# Fitting a minibinder to Arabidopsis homoarginine-6-hydroxylase

Let's begin with the surface that the binder covered. On homoarginine-6-hydroxylase 2-ODD-C23.2 from Arabidopsis thaliana, it was a patch made mostly of loops, with a phenylalanine and a tyrosine set among many charged side chains. The structures and binding changes I'll describe were all computed, and none was measured.

The target sequence: MVIYHRKVVFTYVRAKRFYHFLNIEMVTDFKSLLPVIDISPLLAKCDDFDMAEDAGVVEVVGKLDRACRDVGFFYVIGHGISDDLINKVKEMTHQFFELPYEEKLKIKITPTAGYRGYQRIGVNFTSGKQDMHEAIDCYREFKQGKHGDIGKVLEGPNQWPGNPQEYKDLMEKYIKLCTDLSRNILRGISLALGGSPYEFEGKMLRDPFWVMRIIGYPGVNQENVIGCGAHTDYGLLTLINQDDDKTALQVKNVDGDWIPAIPIPGSFICNIGDMLTILSNGVYQSTLHKVINNSPKYRVCVAFFYETNFEAEVEPLDIFKEKHPRKETSQVAKRVVYGQHLINKVLTTFANLVENS

The starting minibinder, 114 residues long: DERVKRLIEEAEELLKDAEELIKNGDLEEAIKAAEWLLLEVKYLIFAARMLMEQGDLEAARRLLQLATELINLAQEIVDLALKLNPDSEEAKRLLEEVKKLIDRLEQLLEEIKN

The binder's helix 2 supplied most of the contacts, laying W36, L39, Y43 and F46 along the target loop from S196 to D207. Helix 1 reached target K203, R206 and I319, while helix 4 rested against target F49. Each candidate carried substitutions in the binder and was compared with the parent sequence, meaning the best design up to that point.

## Helix 1 and position 47, beside the target loop

The first candidate, E10F+D17E+E40M, seemed to hurt predicted binding badly. In the parent, binder E10 and D17 had no lasting partners, and E40 only grazed target R206. The candidate could not be placed reliably on the target, so there were no trustworthy new contacts to explain the loss.

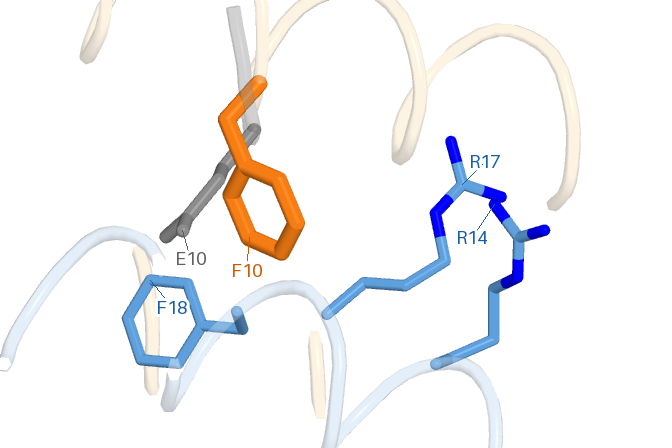
E10F near target R14, R17 and F18, with the old binder laid onto the new pose, the old side chain gray, the new one orange and target residues blue. Each close-up shows one of several predicted models, with close polar atoms joined by dashes; the text follows the consensus of the predictions, so the two can differ.

Applied to the same parent, E10F+D17E+A47L slightly disfavored binding in the model. None of the three positions had held a contact before. Now binder F10 leaned on target K203, while E17 and L47 found no partner. A ring can lie comfortably along a lysine's hydrocarbon stem, so these contacts did not explain the small decline.

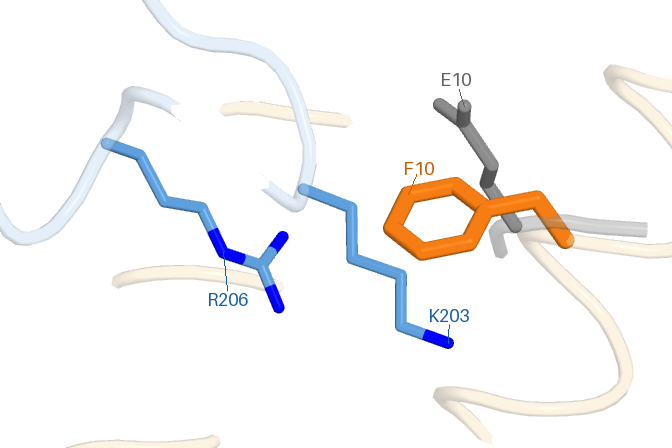
E10F with target K203 and R206.

The effect of R3A+E10A+D17E+A47Y on predicted binding was favorable, and this became the parent sequence. Binder position 3 let go of target I319, and position 10 stayed out of contact. Where alanine had reached nothing, Y47 settled against target S196 and I319 and hydrogen-bonded to E199, as suits a ring tipped with a hydroxyl. Binder E17, a carbon longer than aspartate, formed a salt bridge with target R206. Either gain could have helped, but the four substitutions came together.

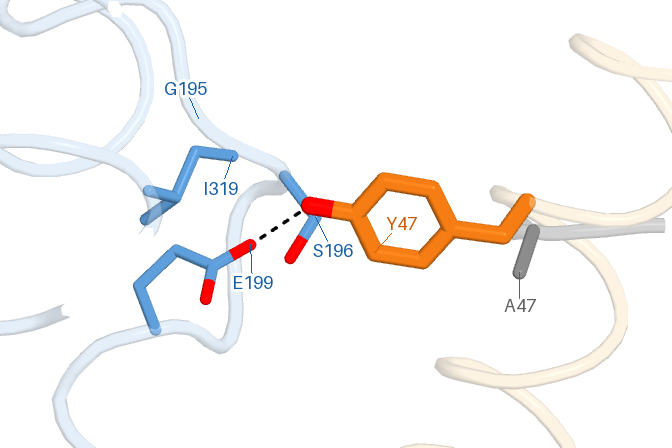
A47Y with target G195, S196, E199 and I319.

With A3R+A10R+Y47A, modelled engagement with the target likely faded, and the parent stayed. Binder R3 gained a salt bridge to target E322, and R10 found no partner. Alanine gave up all the tyrosine's contacts, and binder R6 lost its pairing with target D318. Those losses may have outweighed the new bridge.

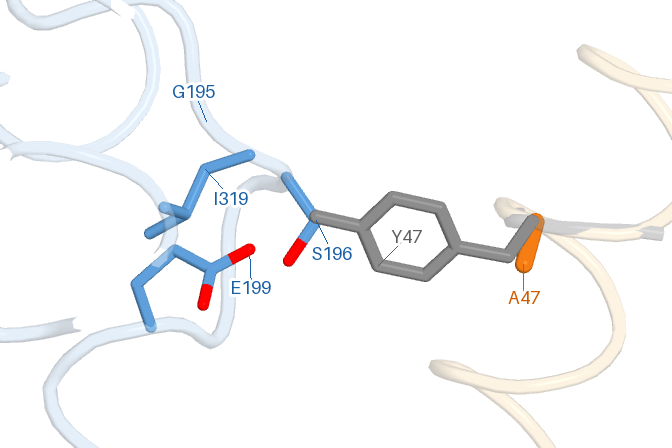
Y47A with target G195, S196, E199 and I319.

The A3R+A10L+Y47L change seemed to hurt predicted binding severely. Binder L10 gained contact with target K203, and R3 brushed target I319, but L47 kept none of the tyrosine's interactions. Hydrophobic bulk alone was apparently a poor match beside the target's serine and glutamate.

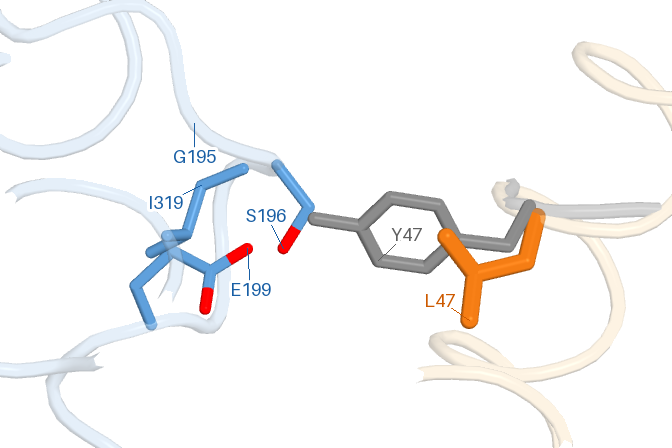
Y47L with target G195, S196, E199 and I319.

Applied to that same parent, A3R+A10W+Y47L strongly disfavored computed binding. Binder W10 lay against target G202 and K203, and R3 met target I319. However, L47 again had no partner, and binder E17 lost its bridge to target R206. Added contact at position 10 had not rescued either leucine candidate, and neither was kept.

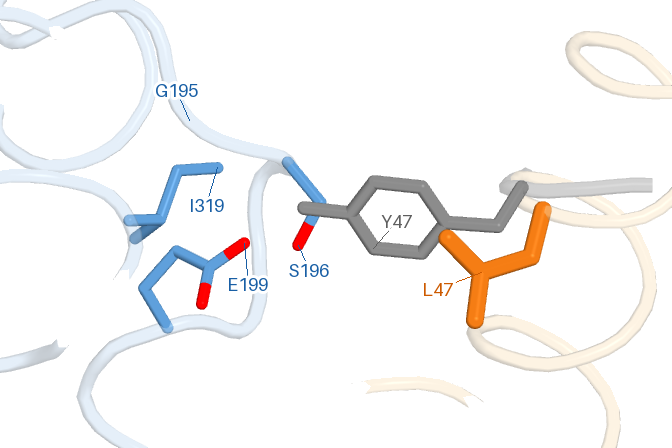
Y47L in the A10W candidate, with target G195, S196, E199 and I319.

## Helix 2 and its neighbors, from target R206 to F49

The effect of W36Q+L39V+Y43V on predicted binding was about neutral, leaving the parent in place. Binder W36 had covered target R206 and D207, whereas glutamine touched target K203 and R206 and hydrogen-bonded to the latter. The smaller valines reached less: V39 kept only target E201, and V43 only target Y198. Helix 1 lost salt bridges too, but new polar links from binder K32 and E35 to target R206 may have compensated.

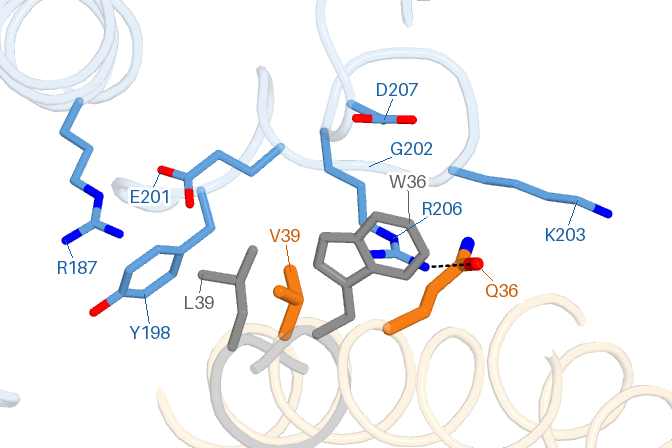
W36Q+L39V with target residues including Y198, E201, K203, R206 and D207.

With A3R+A30L+Y47E+L101A, modelled engagement likely intensified a great deal, and this became the parent sequence. Binder R3, unlike alanine, bridged to target E199 and touched I319, taking over two of the tyrosine's partners. L30 made no target contact. A101 still touched target F49, and binder K42 and I45 now joined it, perhaps because the smaller side chain let the ring sit closer to helix 2. Notice that E47 traded the tyrosine's contacts for a like charge near target E199. The set improved despite that apparent repulsion, and no single member could take the credit.

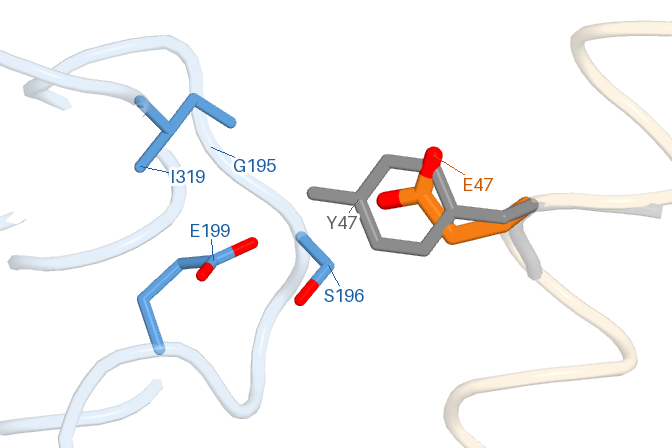
Y47E with target G195, S196, E199 and I319.

The E12R+E40D change seemed to do little for predicted binding and was set aside. Binder position 12 stayed out of contact. D40 gained a salt bridge to target R206, and K42 one to target D47, but binder R6 lost its bridge to target E322 and some packing disappeared. The gains and losses plausibly cancelled.

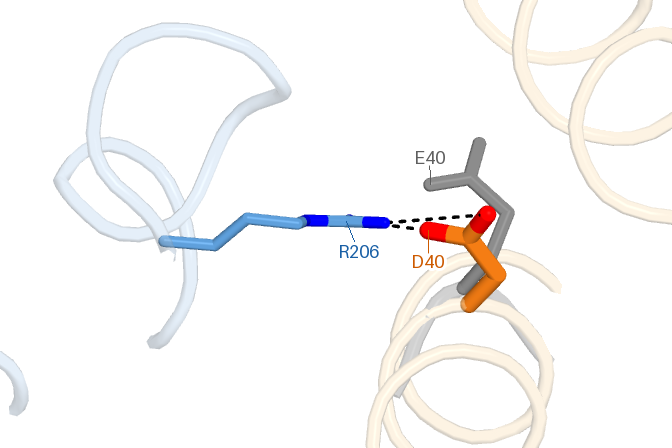
E40D with target R206.

Applied to the parent sequence, E35D+L39I+I45F favored binding in the model and was carried forward. Binder position 35 had no stable partner before or after, and I39 kept leucine's contacts with target Y198 and E201. F45 met target F49 as isoleucine had, but now offered one aromatic ring to another, a possible source of the gain. Binder K100 also replaced A101 against that ring, while L14 touched target R206 and W36 hydrogen-bonded to its backbone, so the benefit may have been spread out.

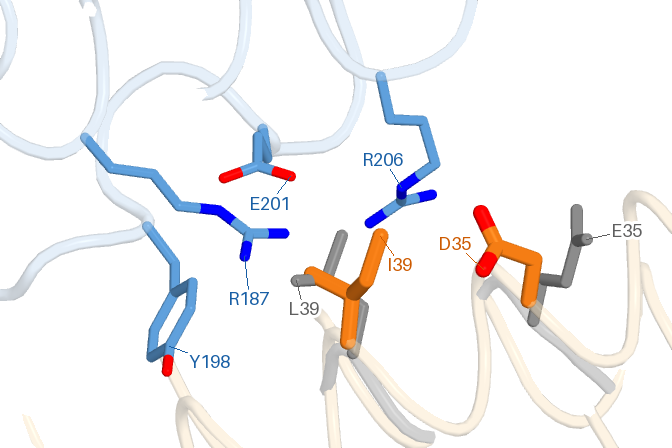
L39I+E35D with target R187, Y198, E201 and R206.

## Charges around the rim

The effect of A10R+E40D on predicted binding was roughly neutral, so the parent stood. Binder R10 reached where alanine had not, hydrogen-bonding to the backbone of target Y198 and E201 and touching G202. This time D40 found no partner. Binder R3 and R6 lost their bridges to target E199 and D318, which may have offset the new bonds.

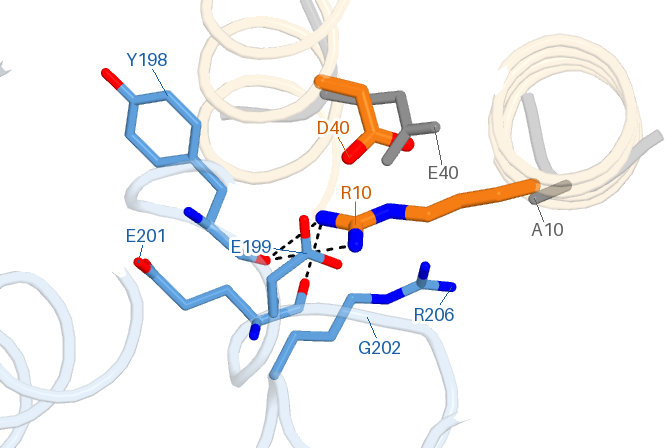
A10R+E40D with target Y198, E199, E201, G202 and R206.

The E19K candidate's modelled engagement likely remained steady, and it was not kept. Neither side chain held a target contact, which fit the indifference to a charge reversal. Salt bridges shuffled elsewhere, with binder R3 moving from target E199 to E322.

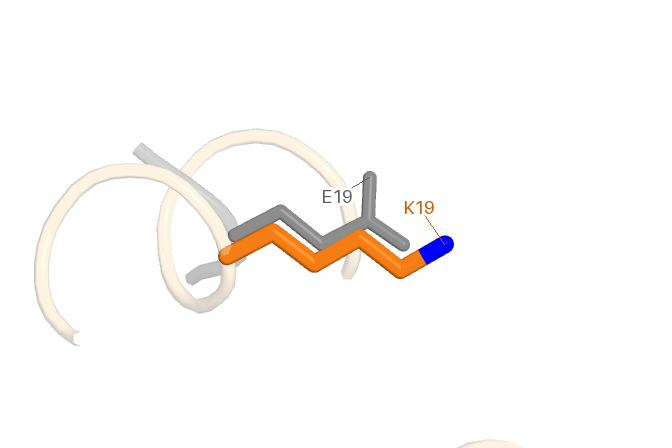
E19K, with no target residue near enough to draw.

The R6N change seemed to do essentially nothing to predicted binding, and the parent remained. Arginine had lain against target D318 and paired with its charge, while the shorter, neutral asparagine only skimmed it. This lone substitution suggested that the bridge contributed little, as is common for ion pairs open to water.

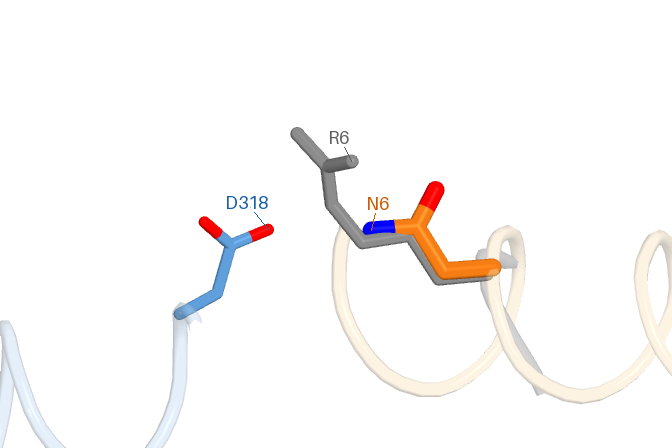
R6N with target D318.

Applied to the parent, M50R was about binding-neutral in the model and was left behind. Neither methionine nor arginine made lasting contact with the target, so the added charge apparently had nothing to work with.

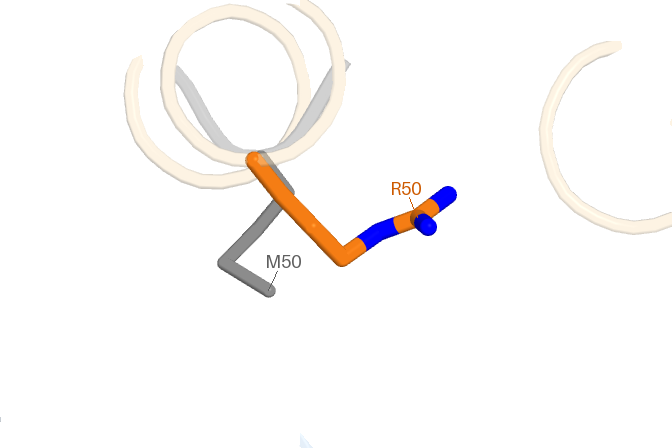
M50R, with no target residue near enough to draw.

The effect of E47Y+E53K on predicted binding was close to neutral, and the parent was retained. Both binder glutamates had sat near like charges. Y47 recovered its contacts with target S196, I319 and E199, and binder K53 paired with target E53. Why was there no gain? Binder R3 lost target E199 and I319 at the same time, so I would infer that R3 and Y47 competed for the same partners.

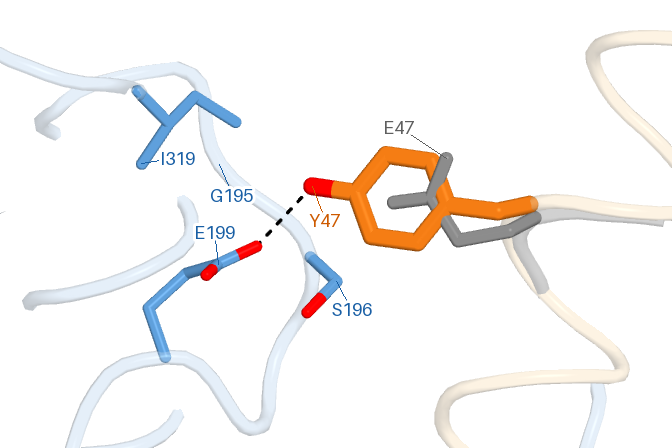
E47Y with target G195, S196, E199 and I319.

## The interface as a whole

The best design overall was the candidate that introduced E35D+L39I+I45F. Relative to the start it carried E10A+D17E+A30L+E35D+L39I+I45F+A47E+L101A, and its predicted binding was far better, with a confidently modelled interface.

Its sequence: DERVKRLIEAAEELLKEAEELIKNGDLEELIKAADWLLIEVKYLFFEARMLMEQGDLEAARRLLQLATELINLAQEIVDLALKLNPDSEEAKRLLEEVKKAIDRLEQLLEEIKN

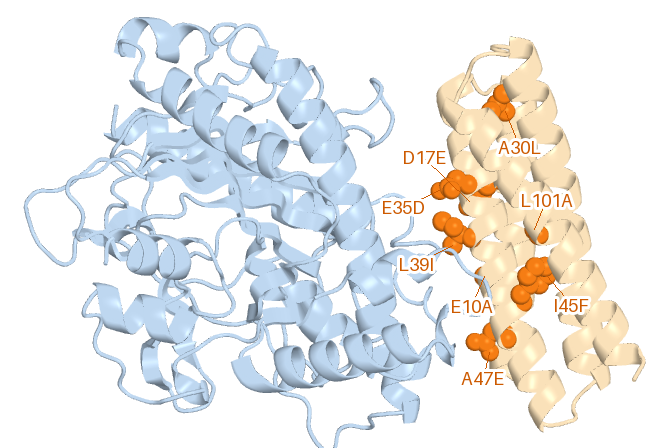
The whole final complex, with the target pale blue, the binder pale orange and side chains that differ from the start as orange spheres.

So what did this target want? The predictions favored enclosing target F49, using binder F45 and the long stems of K42, K100 and R104, with a small residue at 101. Along the target loop, binder W36, I39, Y43 and F46 supplied aromatic and aliphatic packing, although smaller residues at the first three were tolerated together. Target E199 and I319 seemed to want one side chain offering both a polar tip and a nonpolar body, either R3 or Y47 on the binder. These preferences were inferred from grouped substitutions.

Around that center, the favored design matched charges: binder E13 with target K203, binder D26 and E29 with target K143, and binder R49 and R104 with target D50. Further charge changes at the rim brought no clear predicted gain. The combinations to avoid were those with a large hydrophobic residue at binder position 10 or leucine at 47, since every candidate carrying either was predicted to bind less well than its parent.